# Nanobody swaps against a Holophagaceae carrier domain

The target is a carrier domain-containing protein from Holophagaceae.

Target sequence: MPPKTQDEILQWVRAALKTNFQLDPRSVHLDSNLFTDLGLDSIDEVELAQHMQEFTGRRLAPDDFRVLCTVEDVVLSVQKMLEA

Starting nanobody, numbered sequentially: QVQLQESGGGLVQPGGSLRLSCAASGSTISDYDMGWYRQDPGKGRELVALITTYGYTGYAGSVKGRFTISRDNAKNTVYLEMSSLKPEDTAVYYCNALLYYGDRYGEEFWGQGTQVTVSS

Every structure and outcome here is a computational prediction, with no laboratory measurement behind it.

## Step 1: Y to W at position 105, G to D at 106

Q: In the binder's CDR3, Y105 rests against target R14, P25 and R26, while G106 grazes R26. What do a larger ring and an acid do?

A: Predicted affinity is much lower. No reliable pose emerges, and either swap could be responsible.

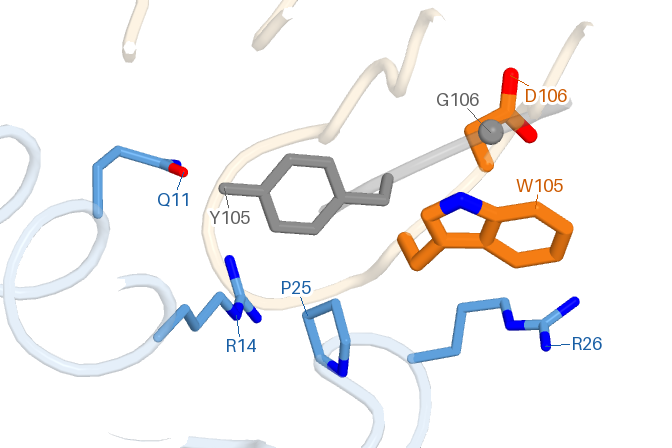
Y105W and G106D near target R14, P25 and R26, with old side chains gray, new ones orange and target residues blue. These views use one predicted model apiece and draw its polar contacts as dashes; the text goes by what most predictions agree on, which may be fewer bonds.

## Step 2: Y to R at position 59, N to F at 96, D to R at 103

Q: Binder Y59 and N96 skim target T19 and K18, respectively; D103's backbone hydrogen-bonds to target R14. What follows?

A: The trio is predicted to destabilize the complex greatly, leaving its arrangement uncertain. Added arginines may suit this basic surface poorly.

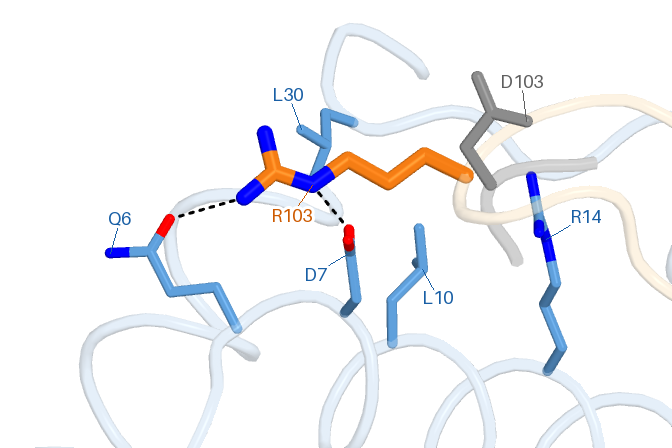
D103R near target D7, R14 and L30.

## Step 3: E to I at position 108

Q: Binder E108 forms a salt bridge with target R26. How does a hydrophobic replacement fare?

A: Predicted affinity drops sharply. No dependable pose remains; isoleucine cannot pair with arginine, which may be part of the reason.

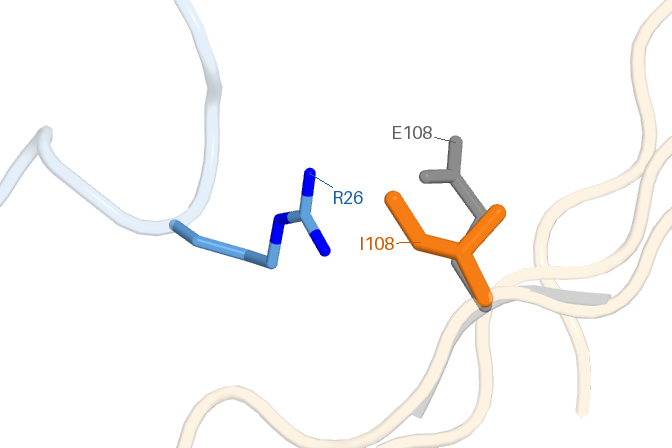
E108I and target R26, overlaid on the parent's pose.

## Step 4: D to E at position 103, Y to E at 105

Q: Both binder residues touch target R14, and Y105 also covers P25 and R26. Do glutamates suit these arginines?

A: The swaps are predicted to destabilize the complex severely. The binder finds no clear placement, suggesting that complementary charge is insufficient.

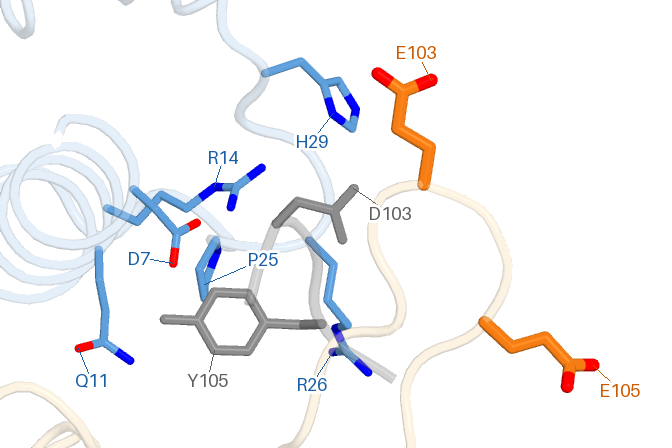
D103E and Y105E near target R14 and R26, overlaid on the parent's pose.

## Step 5: Y to N at position 100, Y to F at 105

Q: Binder Y100 leans on target Q11, and Y105 on R14, P25 and R26. What happens without these tyrosines?

A: Predicted affinity is far lower. Binder F105 keeps its neighbors, but N100 shifts to target R14, and D103 loses its backbone bond there. Losing the ring at 100 may contribute.

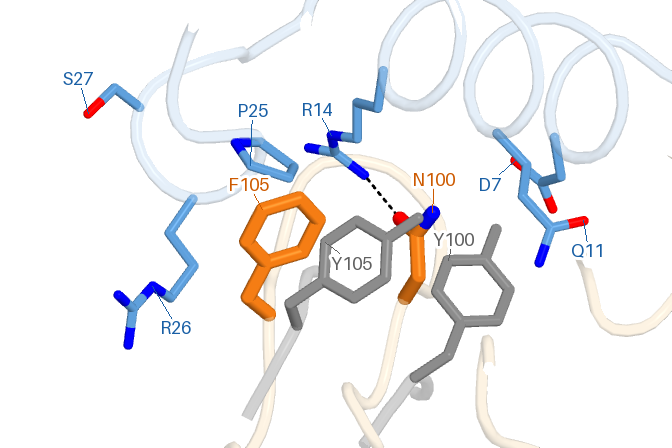
Y100N and Y105F near target Q11, R14 and R26.

## Step 6: Y to W at position 105

Q: Binder Y105 lies against target R14, P25 and R26. What does tryptophan do alone?

A: It is predicted to destabilize the complex greatly. The pose is unresolved; perhaps the larger ring fits poorly.

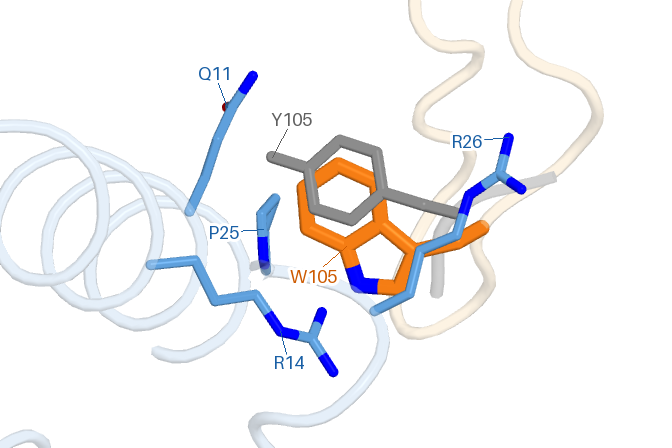
Y105W near target R14, P25 and R26.

## Step 7: D to E at position 33

Q: In CDR1, binder D33 hydrogen-bonds to target Q11. What does a longer acid change?

A: Predicted affinity is higher, and this becomes the parent sequence. E33 keeps the bond, while binder Y54 gains target P3 and E8's backbone, and Y56 gains A15. Extra reach may let CDR2 settle better. Binder E108's salt bridge disappears, so it is evidently dispensable here.

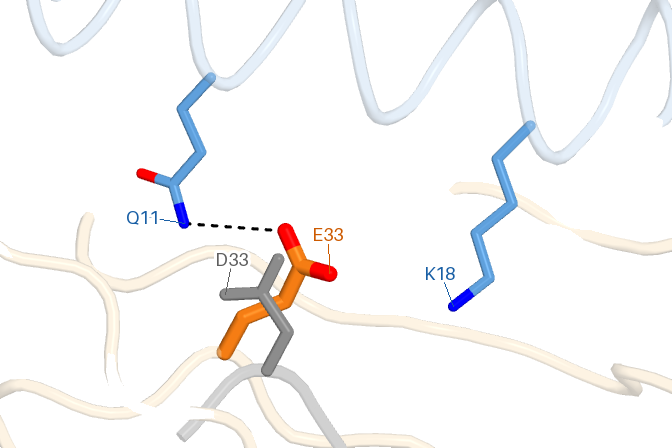
D33E near target Q11 and K18.

## Step 8: G to Q at position 58, D to R at 103, Y to H at 105

Q: Binder G58 brushes target T19, D103 bonds to R14 near the like-charged D7, and Y105 covers R14, P25 and R26. What results?

A: Predicted affinity falls steeply. With no trustworthy pose, contacts cannot explain why.

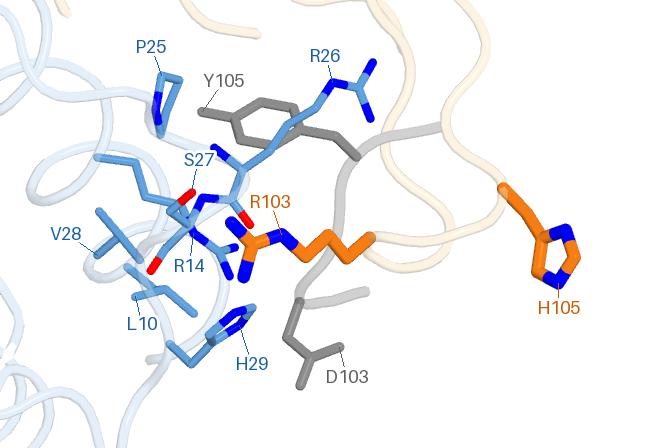
D103R and Y105H near target R14 and R26, overlaid on the parent's pose.

## Step 9: L to F at position 50, Y to K at 100

Q: Binder L50 contacts target A15 and T19; Y100 hydrogen-bonds to R14 and the backbones of D7 and Q11. How do added bulk and charge fare?

A: They are predicted to destabilize the complex badly. The binder relocates, F50 meeting target P62, F65 and R66, and K100 pairing with E45. These contacts apparently cannot replace those lost at Q11 and K18.

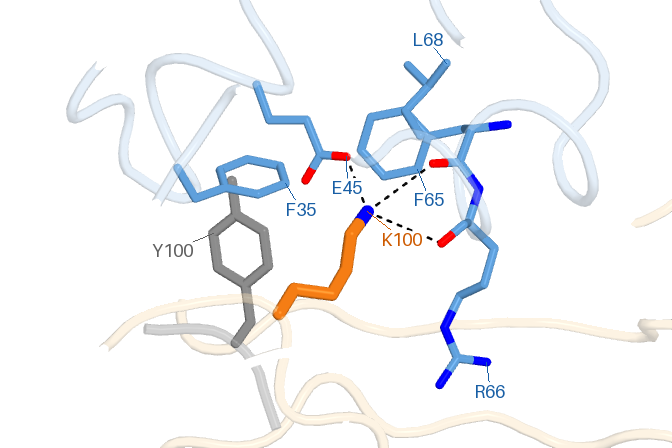
Y100K near target E45 and R66, with the old binder overlaid on the new pose.

## Step 10: Y to S at position 56, Y to W at 100, R to K at 104

Q: Binder Y56 lies against target W12, A15 and F55, Y100 engages D7, Q11 and R14, and R104 grazes R14. What is the effect?

A: Predicted affinity is much lower. The pose shifts: W100 rests on target R14, K104 has no steady partner, and S56 only skims W12 and F55, probably too small to cover them.

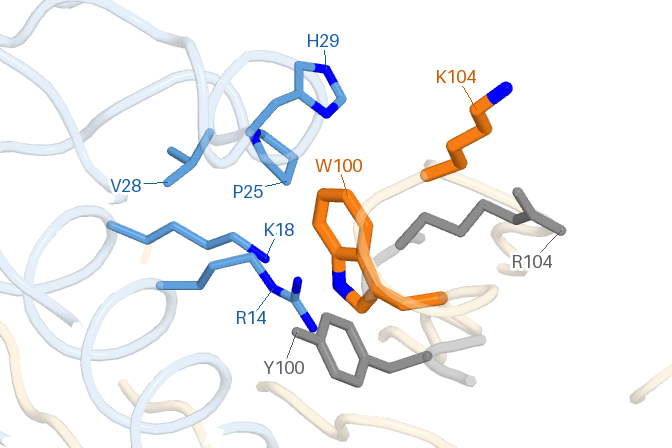
Y100W and R104K near target R14, with the old binder overlaid on the new pose.

## Step 11: D to R at position 103, Y to D at 105

Q: Binder D103 and Y105 both touch target R14. What if the acid moves to 105 and a base takes its place?

A: This is predicted to destabilize the complex substantially. Binder R103 pairs with target E72 and D105 with R14, but the pose shifts, and the loss of hydrogen bonds to Q11 and K18 may outweigh them.

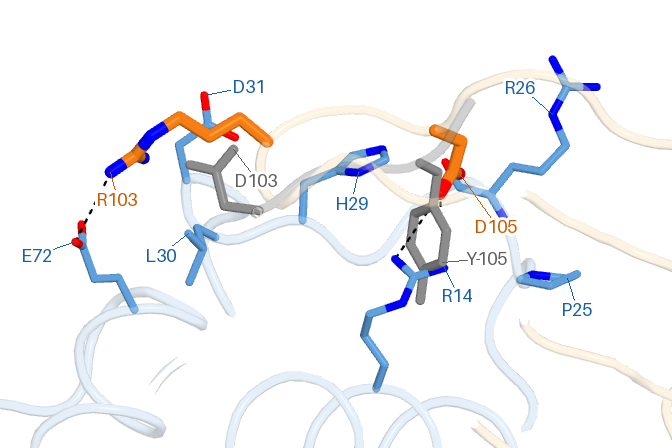
D103R and Y105D near target R14 and E72, with the old binder overlaid on the new pose.

## Step 12: Y to H at position 56, Y to N at 100, D to S at 103

Q: Binder Y56 covers target W12, A15 and F55, while Y100 and D103 bond to R14. Can smaller polar residues serve?

A: Predicted affinity plunges. No convincing pose forms, possibly because several anchors shrink together.

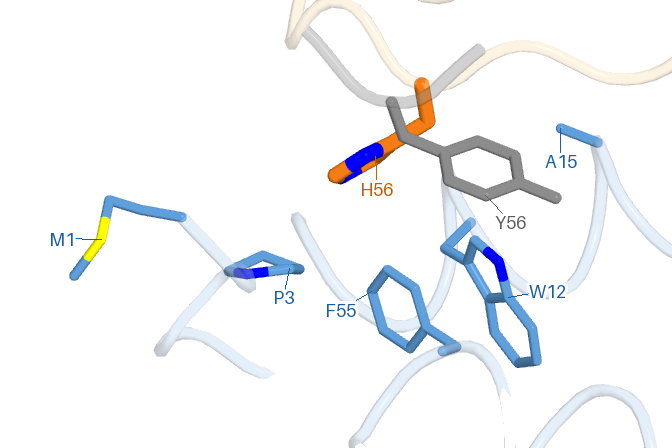
Y56H near target W12, A15 and F55.

## Step 13: Y to N at position 59, Y to P at 105

Q: Binder Y59 brushes target T19, and Y105 spans R14, P25 and R26. What happens without either aromatic ring?

A: Predicted affinity is about unchanged, and the parent sequence stays. In a shifted pose, binder P105 meets target R26 and H29, and E33 pairs with K18, perhaps compensating. An aromatic at 105 is therefore not obligatory.

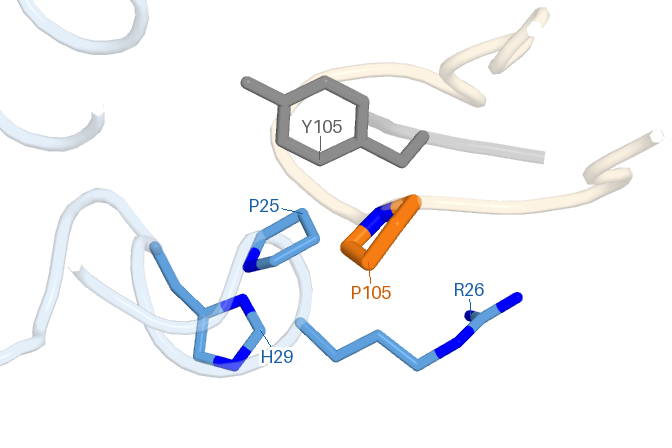
Y105P near target R26 and H29, with the old binder overlaid on the new pose.

## Step 14: Y to W at position 59, Y to F at 105

Q: The same binder tyrosines adjoin target T19 and the R14, P25 and R26 patch. How do other aromatics compare?

A: Predicted affinity is lower. Both keep their predecessors' contacts, while hydrogen bonds and salt bridges rearrange elsewhere, leaving the cause unclear.

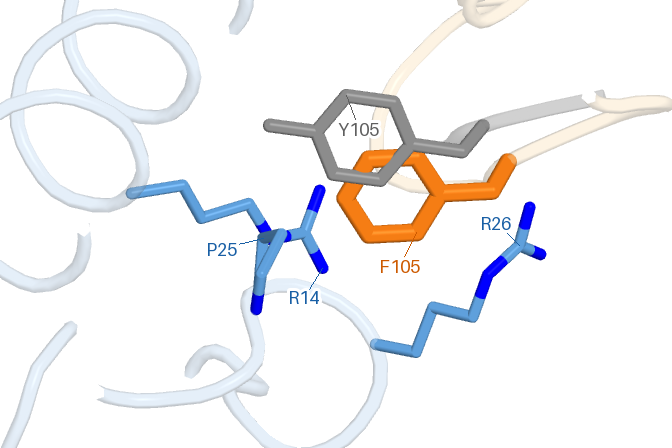
Y105F near target R14, P25 and R26.

## Step 15: Y to F at position 54, R to E at 104

Q: Binder Y54 touches target P2, P3, E8 and Q11, hydrogen-bonding to E8's backbone; R104 grazes R14. What do hydroxyl removal and charge reversal bring?

A: The pair is predicted to stabilize the complex and enters the parent sequence. F54 gives up the bond but reaches target W12 and F55, while E104 still only grazes R14. Hydrophobic burial or reduced repulsion could explain the gain.

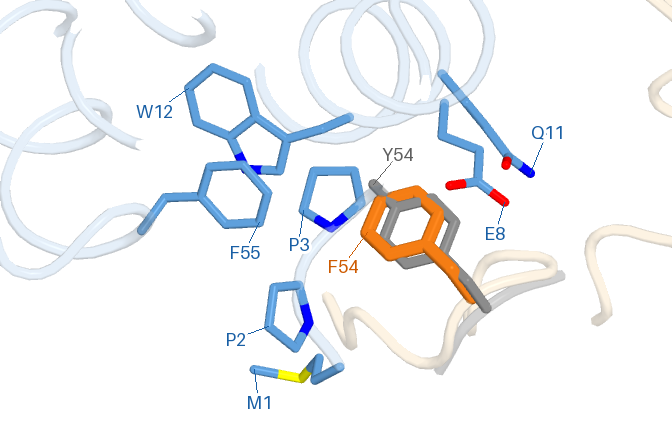
Y54F near target P3, W12 and F55.

## Step 16: E to D at position 33, Y to L at 100

Q: Binder E33 bonds to target Q11, and Y100 to D7, Q11 and R14. What do a shorter acid and leucine do?

A: Predicted affinity is far lower. D33 retains its bond but undoes an earlier beneficial swap, and L100 makes no lasting contact. Both may contribute.

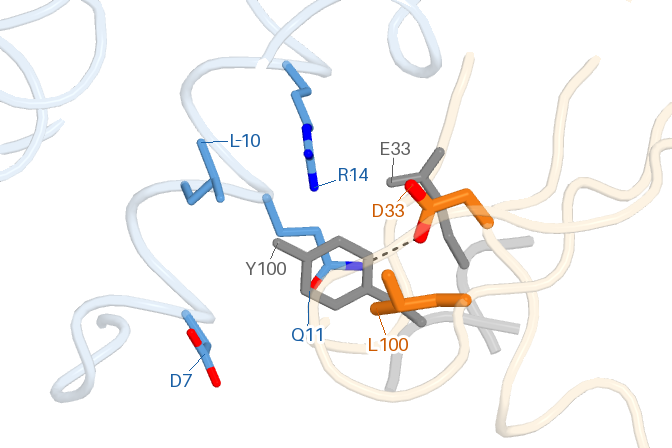
E33D and Y100L near target Q11 and R14.

## Step 17: T to S at position 53, N to Q at 96, Y to F at 100

Q: Binder T53 bonds to target Q11, N96 has no steady partner, and Y100 bonds to D7, Q11 and R14. How do these conservative swaps fare?

A: Together they are predicted to stabilize the complex, and all join the parent sequence. S53 adds a backbone bond to target Q11, Q96 brushes K18, and F100 settles against R14, P25 and R26. Binder E33 and D103 gain salt bridges to K18 and R14, respectively. Better charge pairing plausibly helps, though no swap is isolated.

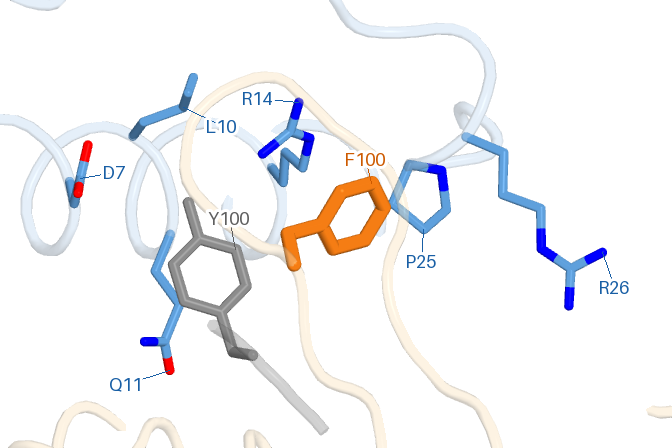
Y100F near target R14, P25 and R26.

## Step 18: D to W at position 103

Q: Binder D103 pairs with target R14, touches H29 and L30, and bonds to L30's backbone. Does a large hydrophobe suit this spot?

A: Predicted affinity drops heavily. W103 reaches target L10, V13 and V71, but the salt bridge vanishes. The small acid's polar bonds seem worth more than the added packing.

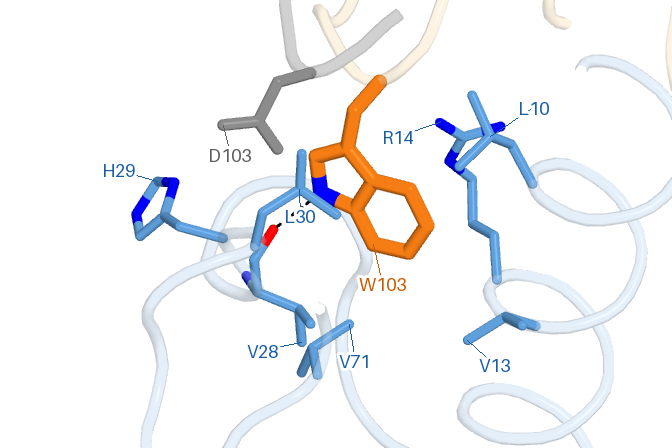
D103W near target L10, R14, L30 and V71.

## Step 19: D to E at position 31, Y to F at 56

Q: Binder D31 skims target Q11, and Y56 rests on W12 and F55. Do extra length and a missing hydroxyl matter?

A: Predicted affinity holds level, so the parent sequence stays. Contacts are preserved, suggesting that the ring does the work at 56.

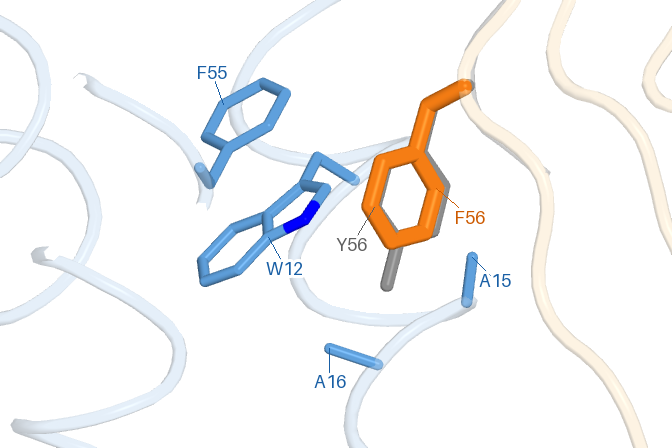
Y56F near target W12 and F55.

## What this target wants

The best design comes from step 17, with far higher predicted affinity than the start and a confidently modelled interface. It carries E33, S53, F54, Q96, F100 and E104.

Final sequence: QVQLQESGGGLVQPGGSLRLSCAASGSTISDYEMGWYRQDPGKGRELVALITSFGYTGYAGSVKGRFTISRDNAKNTVYLEMSSLKPEDTAVYYCQALLFYGDEYGEEFWGQGTQVTVSS

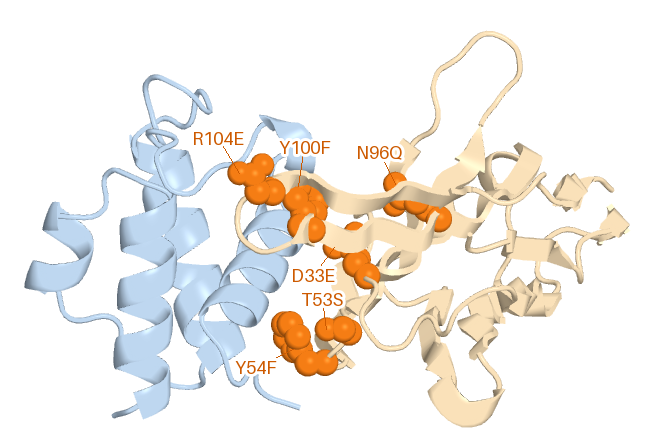
The final complex, target pale blue and binder pale orange, with changed side chains as orange spheres.

The predictions favor aromatics at binder positions 54 and 56 over target W12 and F55, and a small polar residue at 53 bonding to Q11. Target K18 is held by binder E33 and framework Y37, with L47 alongside. In CDR3, they favor F100 against target R14, P25 and R26, D103 paired with R14, and Y105 and E108 beside R26.

They disfavor tryptophan at binder position 103 or 105 and isoleucine at 108. Arginine at 103, small polar residues at 56 and nonaromatic residues at 100 also look worth avoiding, though these appear only alongside other swaps.